The target, a DUF507 domain-containing protein from Acidobacteriota: MQFQREYVAYMAKQVLKRLTDDGLITFEQPDYVIEVINQVMLEELSVEDRINDEVRKILEEHGNQMKELGASYEDAFKAIKKELVRQRKVIL

The starting antibody Fv: VH: QVQLVQSGAEVKKPGSSVKVSCKASGGSPGLAIISWVRQAPGQGLEYLGEVLPLLEKPNYNKKFKGRVTITADKSTSTAYMELSSLRSEDTAVYYCARLDFFATPNGKYPEYWGQGTMVTVSS VL: DVVMTQSPLSLPVTLGQPASISCRSSQSLLSSDGNTYLNWFQQRPGQSPRRLIYKASNRASGVPDRFSGSGSGTDFTLKISRVEAEDVGVYYCMQDLKSPRTFGQGTKLEIK

Predicted structure:
């Protein structure tokens, strides 16, 4: 995620620059606005990683039972992830 | 809190079929395993099978040789167990159980049981 | 099928005293994932079964800490440190490593 953090920070700066250069918005504290944009973007990009980790934990706990039901790991992972995304009402 | 309510008692003749329902109130029907267990009068517990409604993947105790069909209806949060070609030795209380995939904050996985359904097979 | 054998089948106990129930499986319940797939269930008179212990030694949600499970391989024990009146019922071990899941015969715990 370290590479991704630097890219997200760069994107936050470009968004602010684009808005201010085009005269659409002015900010009294641009460095603070950049920091807020960066934090929000990093939070949203990490949601999928957290969901993936939760799916892995479910499959670790119930893996033998999934095997006995005849489900492949990949099929179970996709189905559980899709249901978690639906229940949590997140956008990936 | 999840509650499992099963259909009422049934009296059946040998050779017929019975279908027992198990309706869940609350919880996510797609992220739980529904199991069926029976108990003949004065006897121990016997496993029939289970289903994961999310994947529509049943697993059956081969002792019953295809006489058991376990299904689930995600839209109504209801699971079903059908036992065909009934015999007198199928007289038992039939239980459904639900094991949720989501652990509580304590790392415990909740399990809920229905009240049981008496099925009596007599001529 | 994995055969589960319990002993004793009847267990009269004095209130406040410890109780111990043994379960033996016909084959090892240790999985390659490092877990041991042995469970204990309680059925109070007139009630549905309730899981007490899963994966040999873990207490299920809401189970008092006077219940403990131990053992490995093929030999397992359920212990109740101090028996209370509400503990009356039948106790079953169950394996869920191999299909089909199989139960022991049950141990009826009674107060003397």
């Amino acid at each position: 995620m370290q590479f991704q953090r630097e890219y997200v920070a760069y994107m936050a700066k470009q968004v602010l620059k684009r808005l201010t250069d085009d005269g659409l918005i002015t900010f009294e504290q641009p460095d603070y606005v950049i920091e807020v944009i960066n934090q929000v973007m990093l939070e949203e990009l990490s949601v999928e990683d957290r969901i993936n980790d939760e799916v892995r934990k479910i499959l670790e706990e119930h893996g033998n039972q999934m095997k006995e039901l005849g489900a492949s790991y990949e099929d179970a992972f996709k189905a559980i992830k899709k249901e978690l995304v639906r229940q949590r009402k997140v956008i990936l | 809190q999840v509650q499992l309510v099963q259909s009422g008692a049934e009296v059946k003749k040998p050779g017929s079929s019975v279908k027992v329902s198990c309706k869940a109130s609350g919880g996510s029907p797609g992220l739980a395993i529904i199991s069926w267990v029976r108990q003949a009068p004065g006897q121990g517990l016997e496993y029939l099978g289970e289903v994961l409604p999310l994947l529509e993947k049943p697993n059956y105790n081969k002792k019953f040789k295809g006489r058991v069909t376990i299904t689930a209806d995600k839209s109504t949060s209801t699971a079903y167990m059908e036992l065909s070609s009934l015999r007198s030795e199928d007289t038992a209380v039939y239980y459904c159980a639900r094991l949720d995939f989501f652990a509580t904050p304590n790392g415990k996985y909740p399990e809920y049981w229905g009240q049981g359904t008496m099925v009596t097979v007599s001529s | 099928d994995v055969v589960m054998t319990q002993s004793p089948l009847s267990l009269p106990v004095t209130l406040g005293q410890p109780a111990s129930i043994s379960c033996r499986s016909s084959q090892s319940l240790l999985s390659s994932d490092g877990n041991t797939y042995l469970n204990w269930f309680q059925q109070r008179p007139g009630q549905s079964p309730r899981r007490l212990i899963y994966k040999a030694s873990n207490r299920a949600s809401g189970v008092p800490d006077r219940f403990s499970g131990s053992g490995s391989g093929t030999d397992f024990t359920l212990k109740i440190s101090r028996v209370e009146a509400e503990d009356v019922g039948v106790y079953y071990c169950m394996q869920d490593l191999k299909s089909p899941r199989t139960f022991g015969q049950g141990t009826k715990l009674e107060i003397k």

The site was largely helical and ran from about Glu54 to Arg88 of the target. It offered the hydrophobic side chains of Ile58, Met66, Leu69, Ile80 and Leu84, together with polar groups such as Glu61, His62, Asn64 and Gln65. In the starting design VH made most of the contacts, while VL met target Glu61 and Asn64.

All structures and outcomes described here came from prediction, and none was measured. Binder residues carry the label VH or VL and are numbered sequentially along each chain, not by an antibody convention. The starting design served as the first running best.

## Candidate 1: VL positions 37 and 96

The double swap VL Tyr37Gln/Asp96His was predicted to be neutral. VL Tyr37 had rested against target Asn64, to which the backbone of VL Asp96 was hydrogen-bonded. The glutamine found no lasting partner, and the histidine bonded to target Gln65 instead. The pose shifted, taking VH Phe101 off target Ile58 and Met66 and bringing VH Leu55 onto target Ala79. Gains and losses may have balanced, and neither swap was kept.

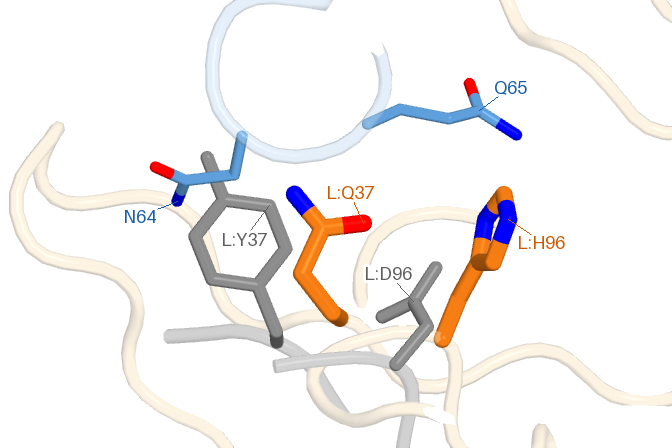
VL Tyr37Gln/Asp96His, with old side chains in gray, new ones in orange, and target Asn64 and Gln65 in blue. Only one of the repeated predictions is pictured each time, with dashes for its possible hydrogen bonds; only those that persist from model to model count as bonds in the text.

## Candidate 2: VL position 37

VL Tyr37Arg was also predicted to be neutral. Ring packing against target Asn64 gave way to a hydrogen bond with the backbone of target Glu61. The pose moved again: VH Asp100 bonded to target Gln65, but VH Phe101 left target Ile58, His62 and Met66. The starting design remained the running best.

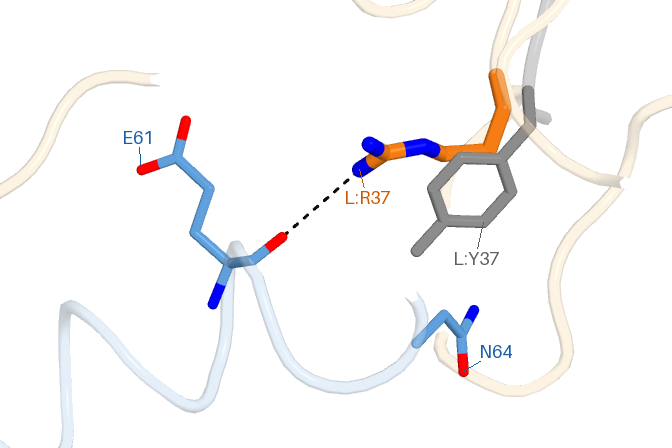
VL Tyr37Arg beside target Glu61 and Asn64.

## Candidate 3: VH position 58 and VL position 35

Together, VH Pro58Thr/VL Asn35Tyr were predicted to be beneficial, and this candidate became the running best. VL Asn35 had made no steady contact, whereas the longer tyrosine reached target Glu60 with a hydrogen bond. VH residue 58 only grazed target Leu69 before and after, but nearby VH Leu55 gained packing against target Ala79. Either the new bond or a loop freed from proline's constraint could have helped; the pair did not separate these explanations.

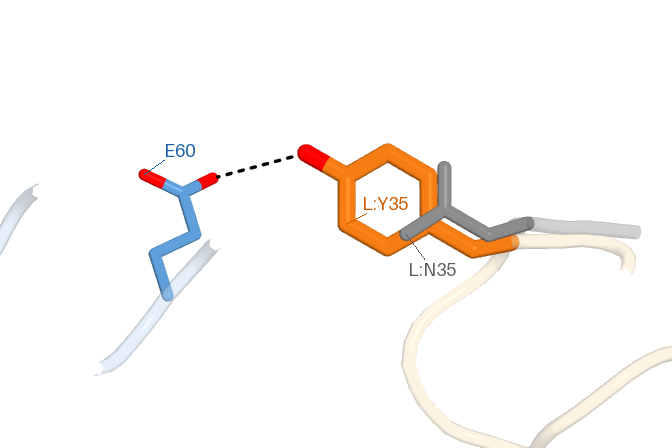
VL Asn35Tyr with target Glu60.

## Candidate 4: VH position 52

The prediction for VH Leu52Val was deleterious, and leucine stayed. It had touched both Met66 and Leu69 of the target, while valine, one carbon shorter, reached only Leu69. VH Leu55 took up target Met66 but let go of target Ala79. The shorter side chain probably left a gap that its neighbor could fill only at a cost.

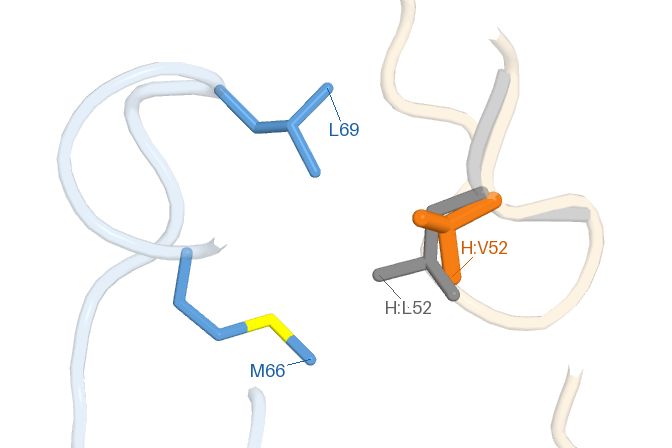
VH Leu52Val beside target Met66 and Leu69.

## Candidate 5: VL positions 35 and 97

VL Tyr35Asn/Leu97Arg was predicted to be neutral and was not carried forward. Restoring asparagine removed the hydrogen bond to target Glu60. VL residue 97 lost its backbone bond to target Asn64, and the arginine merely brushed target Asn64 and Glu68. Neither bond appeared essential, which cast doubt on VL Tyr35 as the sole source of the earlier gain.

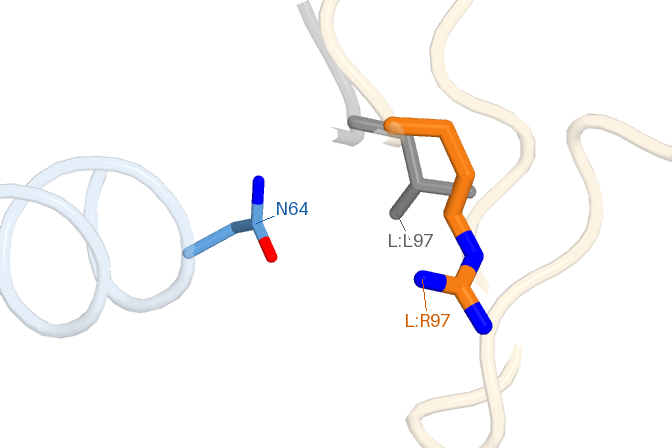
VL Leu97Arg with target Asn64.

## Candidate 6: VH position 58

VH Thr58Glu gave a neutral prediction, so threonine was retained. Both residues lay at the margin of contact with target Leu69. A side chain so little engaged could presumably take on a charge without disturbing the interface.

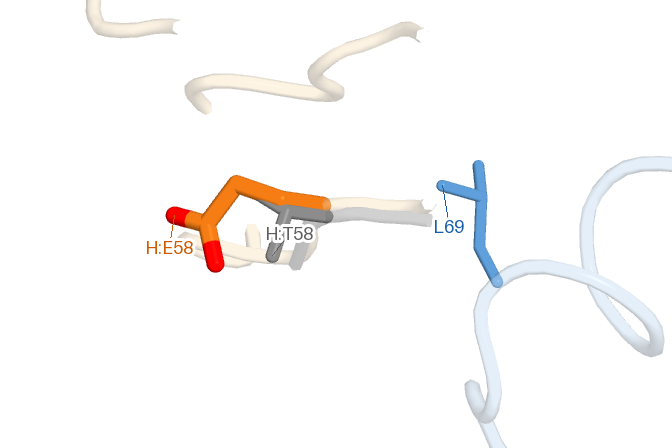
VH Thr58Glu near target Leu69.

## Candidate 7: VH position 109

The swap VH Tyr109His was predicted to be neutral. Tyrosine had lain against target Glu61 and His62, whereas histidine hydrogen-bonded to Glu61. Meanwhile VL Lys55 lost its salt bridge to that glutamate. The new bond seemed only to compensate for what was lost, and the running best stood.

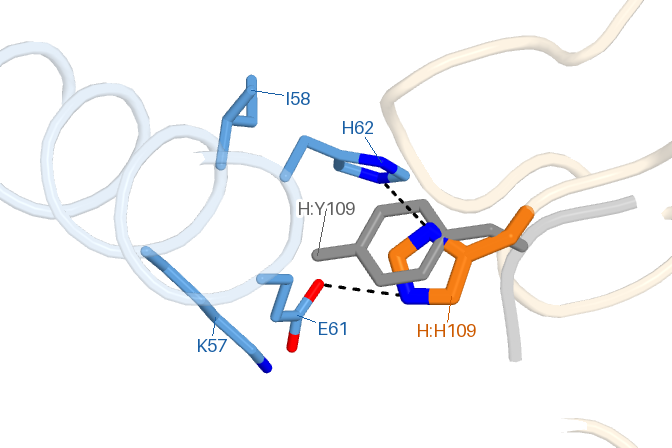
VH Tyr109His among target Lys57, Ile58, Glu61 and His62.

## Candidate 8: VH positions 102 and 109

VH Phe102Trp/Tyr109His was likewise predicted to be neutral and was set aside. Tryptophan covered target Leu84 and Gln87 as phenylalanine had, so the larger ring found no new partner. Histidine again bonded to target Glu61 while the VL Lys55 salt bridge disappeared, and VH Leu54 came away from target Glu83.

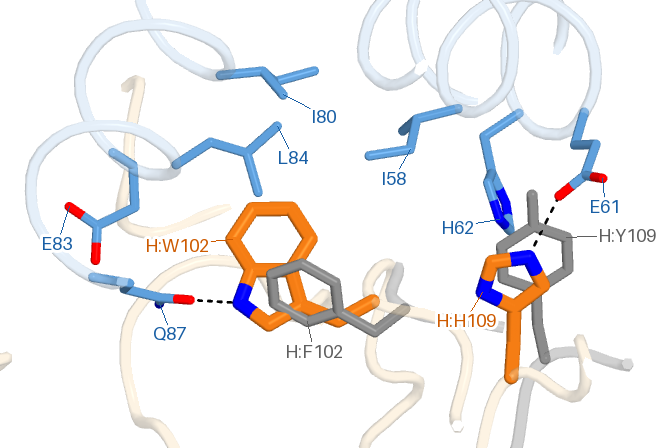
VH Phe102Trp/Tyr109His with target residues including Glu61, His62, Leu84 and Gln87.

## Candidate 9: VH position 101

VH Phe101Leu was predicted to be beneficial and joined the running best. Phenylalanine had contacted target Ile58, His62, Met66 and Ile80, yet leucine kept only His62, so the contacts did not explain the gain. A smaller, more flexible hydrophobic group may have sat more easily against the helices than a rigid ring.

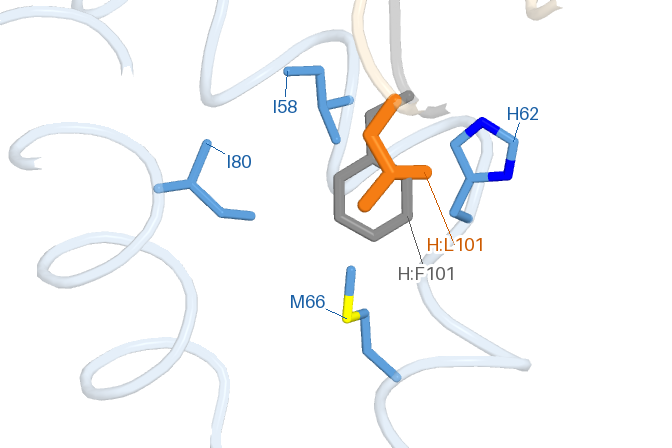
VH Phe101Leu among target Ile58, His62, Met66 and Ile80.

## Candidate 10: VH position 31

The isomeric swap VH Leu31Ile was predicted to be neutral and was not adopted. The side chain kept target Ile80 and exchanged target Leu84 for Glu83. That glutamate also gained contact with VH Phe102 and lost it with VH Leu54. Either aliphatic shape apparently suited this patch.

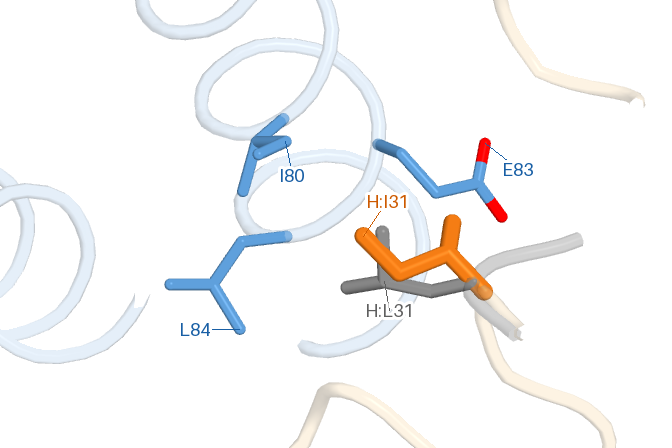
VH Leu31Ile beside target Ile80, Glu83 and Leu84.

## Candidate 11: VH positions 57 and 109

VH Lys57Tyr/Tyr109Arg was predicted to be strongly deleterious, leaving the running best unchanged. VH Tyr57 kept the lysine's contacts with target Leu69 and Gly70 and added Ala71. VH Arg109 formed a salt bridge with target Glu61 and stayed against His62, but gave up target Ile58, which VH Leu101 picked up. Elsewhere VH Leu52 lost target Leu69, and VH Leu55 lost target Ala76.

A bulky ring by the target's loop may have unsettled CDR-H2, or arginine may have crowded positive charge near VL Lys55. Neither swap was tested alone, but the new salt bridge did not rescue the pair.

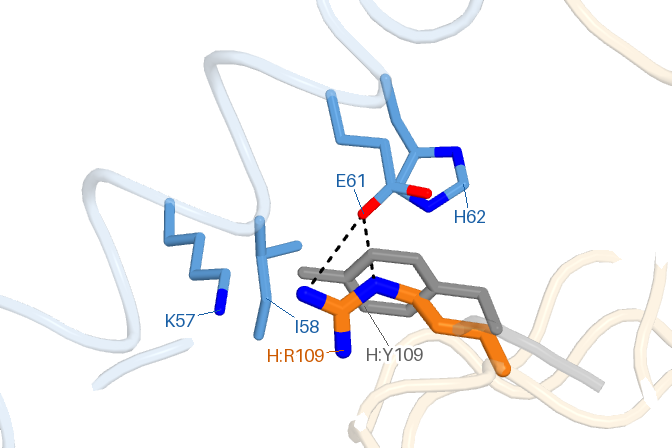
VH Tyr109Arg with target Lys57, Ile58, Glu61 and His62.

## Candidate 12: VL position 35

For VL Tyr35Glu the prediction was neutral, and tyrosine stayed. The hydrogen bond to target Glu60 vanished, and the new glutamate made no stable contact, as might be expected near another acid. The backbone of VL Ser99 gained a bond to target Glu68, while VH Glu50 lost packing against target Gln65. Once more the bond to Glu60 looked dispensable.

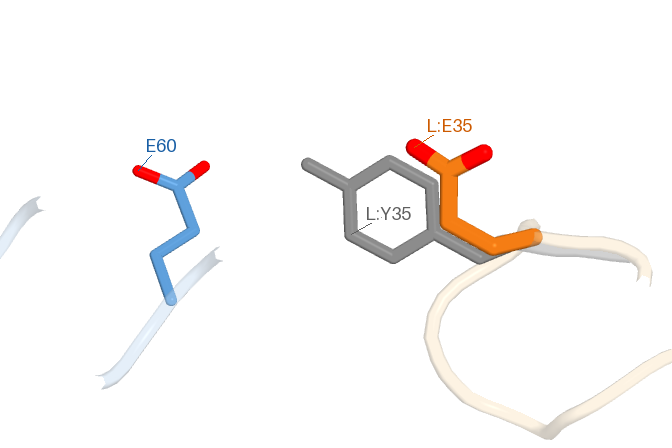
VL Tyr35Glu near target Glu60.

## Candidate 13: VH position 28

VH Ser28Asn was predicted to be neutral and was not kept. Serine had hydrogen-bonded to target Gln87, whereas asparagine had no persistent partner. The bond between the VL Ser99 backbone and target Glu68 appeared again. Either it offset the loss or the serine's bond had contributed little.

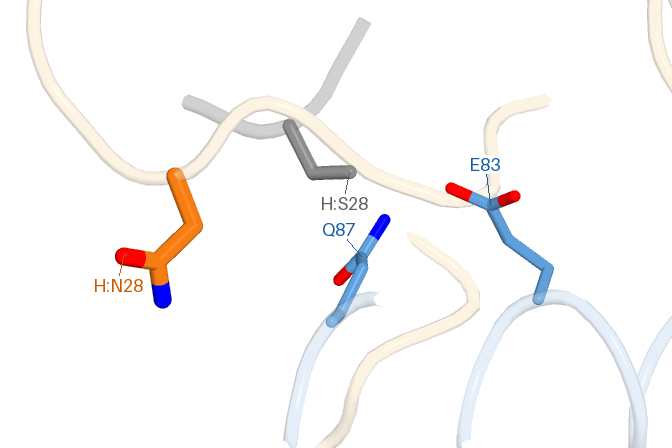
VH Ser28Asn beside target Glu83 and Gln87.

## Candidate 14: VH positions 101 and 102

The adjacent swaps VH Leu101Val/Phe102Tyr were predicted to be deleterious and were dropped. Valine kept target His62 and added Ile58, while the ring at VH 102 moved from target Leu84 to Ile58. Uncovering Leu84 was a plausible cause, although a β-branched valine could also have altered the loop.

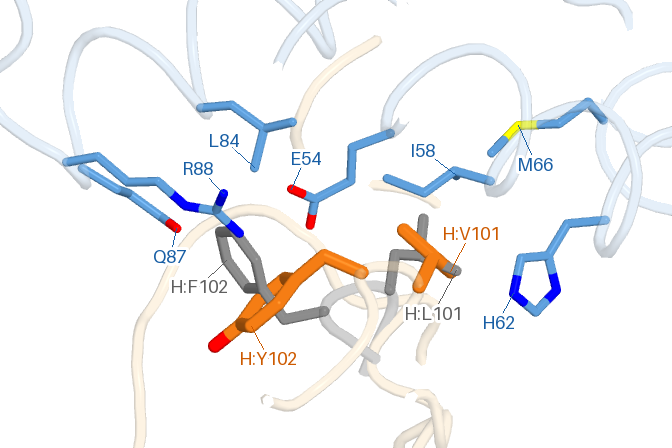
VH Leu101Val/Phe102Tyr with target residues including Ile58, His62 and Leu84.

## Candidate 15: VH position 109 and VL position 55

VH Tyr109Ile/VL Lys55His was predicted to be deleterious, and the running best stood. The tyrosine had covered target Ile58, Glu61 and His62, and the lysine had held Glu61 by a salt bridge and a hydrogen bond to its backbone. Both replacements made only glancing contact. Losing the salt bridge had been tolerated when VH His109 bonded to Glu61, so the penalty probably came from releasing this stretch of helix at both positions at once.

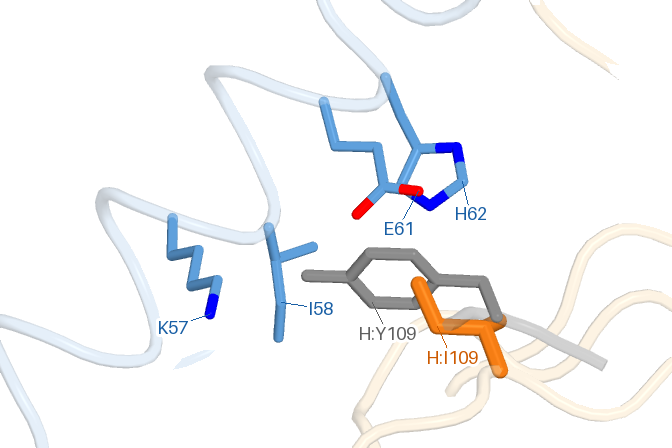
VH Tyr109Ile among target Lys57, Ile58, Glu61 and His62.

## Candidate 16: VL position 101

VL Arg101Tyr was predicted to be beneficial and entered the running best. Arginine had scarcely reached target Gln65, whereas tyrosine settled against target Glu68. The VL Ser99 backbone bonded to the same glutamate, and VH Leu101 gained target Ile58. Since that backbone bond had also appeared in neutral candidates, the added packing was the likelier source of the gain.

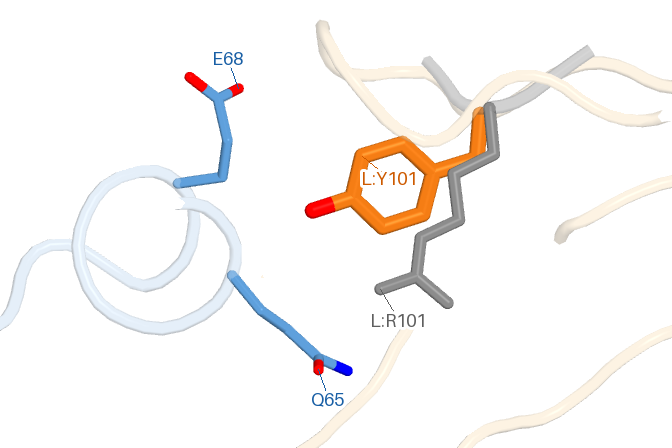
VL Arg101Tyr beside target Gln65 and Glu68.

## Candidate 17: VH position 59

A neutral outcome was predicted for VH Asn59Lys, which was not retained. Asparagine had touched target Glu68 and Leu69. Lysine kept only Leu69 and, despite its charge, formed no salt bridge with Glu68. VH Leu101 also slipped off target Ile58, at no evident cost.

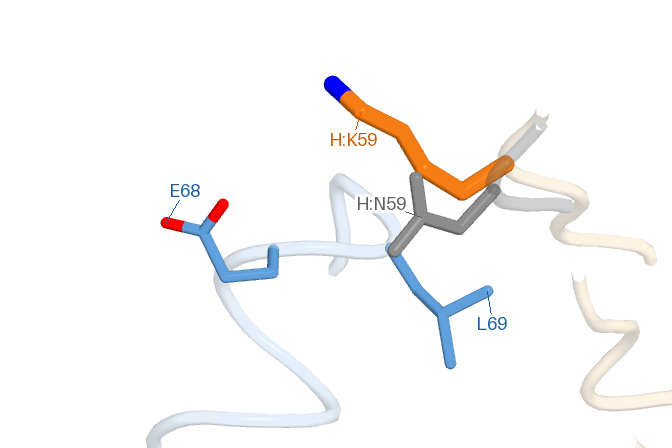
VH Asn59Lys with target Glu68 and Leu69.

## Candidate 18: VH position 55

VH Leu55Met was predicted to be neutral, and leucine remained. Methionine preserved the contacts with target Asp75, Ala76 and Ala79 and extended to Ala71, while VH Leu101 lost target Ile58. This alanine-rich surface seemed to accept either hydrophobic side chain.

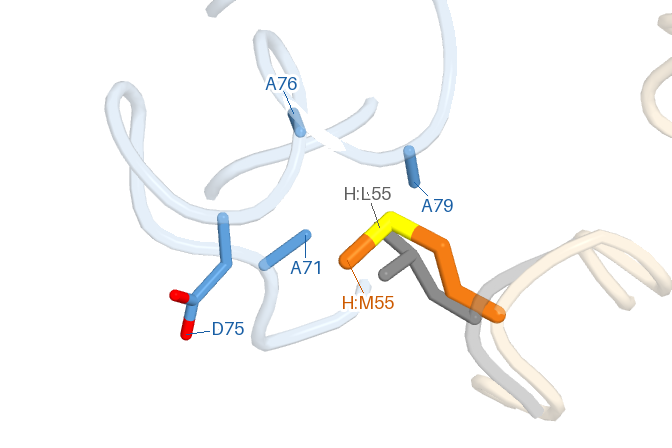
VH Leu55Met among target Ala71, Asp75, Ala76 and Ala79.

## The resulting design and the needs of the site

The best design overall was candidate 16: VH: QVQLVQSGAEVKKPGSSVKVSCKASGGSPGLAIISWVRQAPGQGLEYLGEVLPLLEKTNYNKKFKGRVTITADKSTSTAYMELSSLRSEDTAVYYCARLDLFATPNGKYPEYWGQGTMVTVSS VL: DVVMTQSPLSLPVTLGQPASISCRSSQSLLSSDGYTYLNWFQQRPGQSPRRLIYKASNRASGVPDRFSGSGSGTDFTLKISRVEAEDVGVYYCMQDLKSPYTFGQGTKLEIK

It carried VH Pro58Thr/Phe101Leu and VL Asn35Tyr/Arg101Tyr. Together these swaps were predicted to be strongly beneficial relative to the start, although the interface was modelled with only moderate confidence.

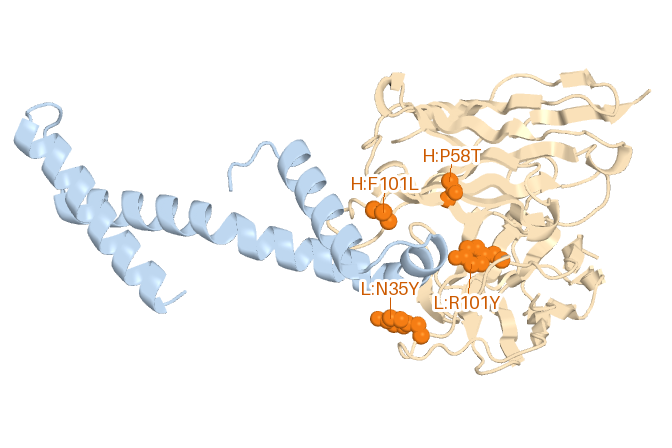
The whole final complex, with the target in pale blue, the binder in pale orange and the side chains that differ from the start as orange spheres.

The predictions favored a hydrophobic VH surface of closely matched side chains. Leucine was preferred to phenylalanine at VH 101, facing target Ile58, His62 and Met66, and to valine at VH 52, by target Leu69. Phenylalanine or tryptophan at VH 102 covered target Leu84. Leucine or isoleucine at VH 31, leucine at VH 54, and leucine or methionine at VH 55 lined the helix around target Ala79 and Ile80.

At the target's glutamates, the favored arrangement paired an aromatic ring with a polar partner: VH Tyr109 with VL Lys55 at Glu61, and VL Tyr101 with the VL Ser99 backbone at Glu68. VH Thr58 and VL Tyr35 were favored as a pair, though each could be replaced, as could the polar residues at VH 28 and 59.

The changes to avoid, by prediction, were shortening VH Leu52, combining valine and tyrosine at VH 101 and 102, giving up both holds on target Glu61 and, above all, pairing tyrosine at VH 57 with arginine at VH 109.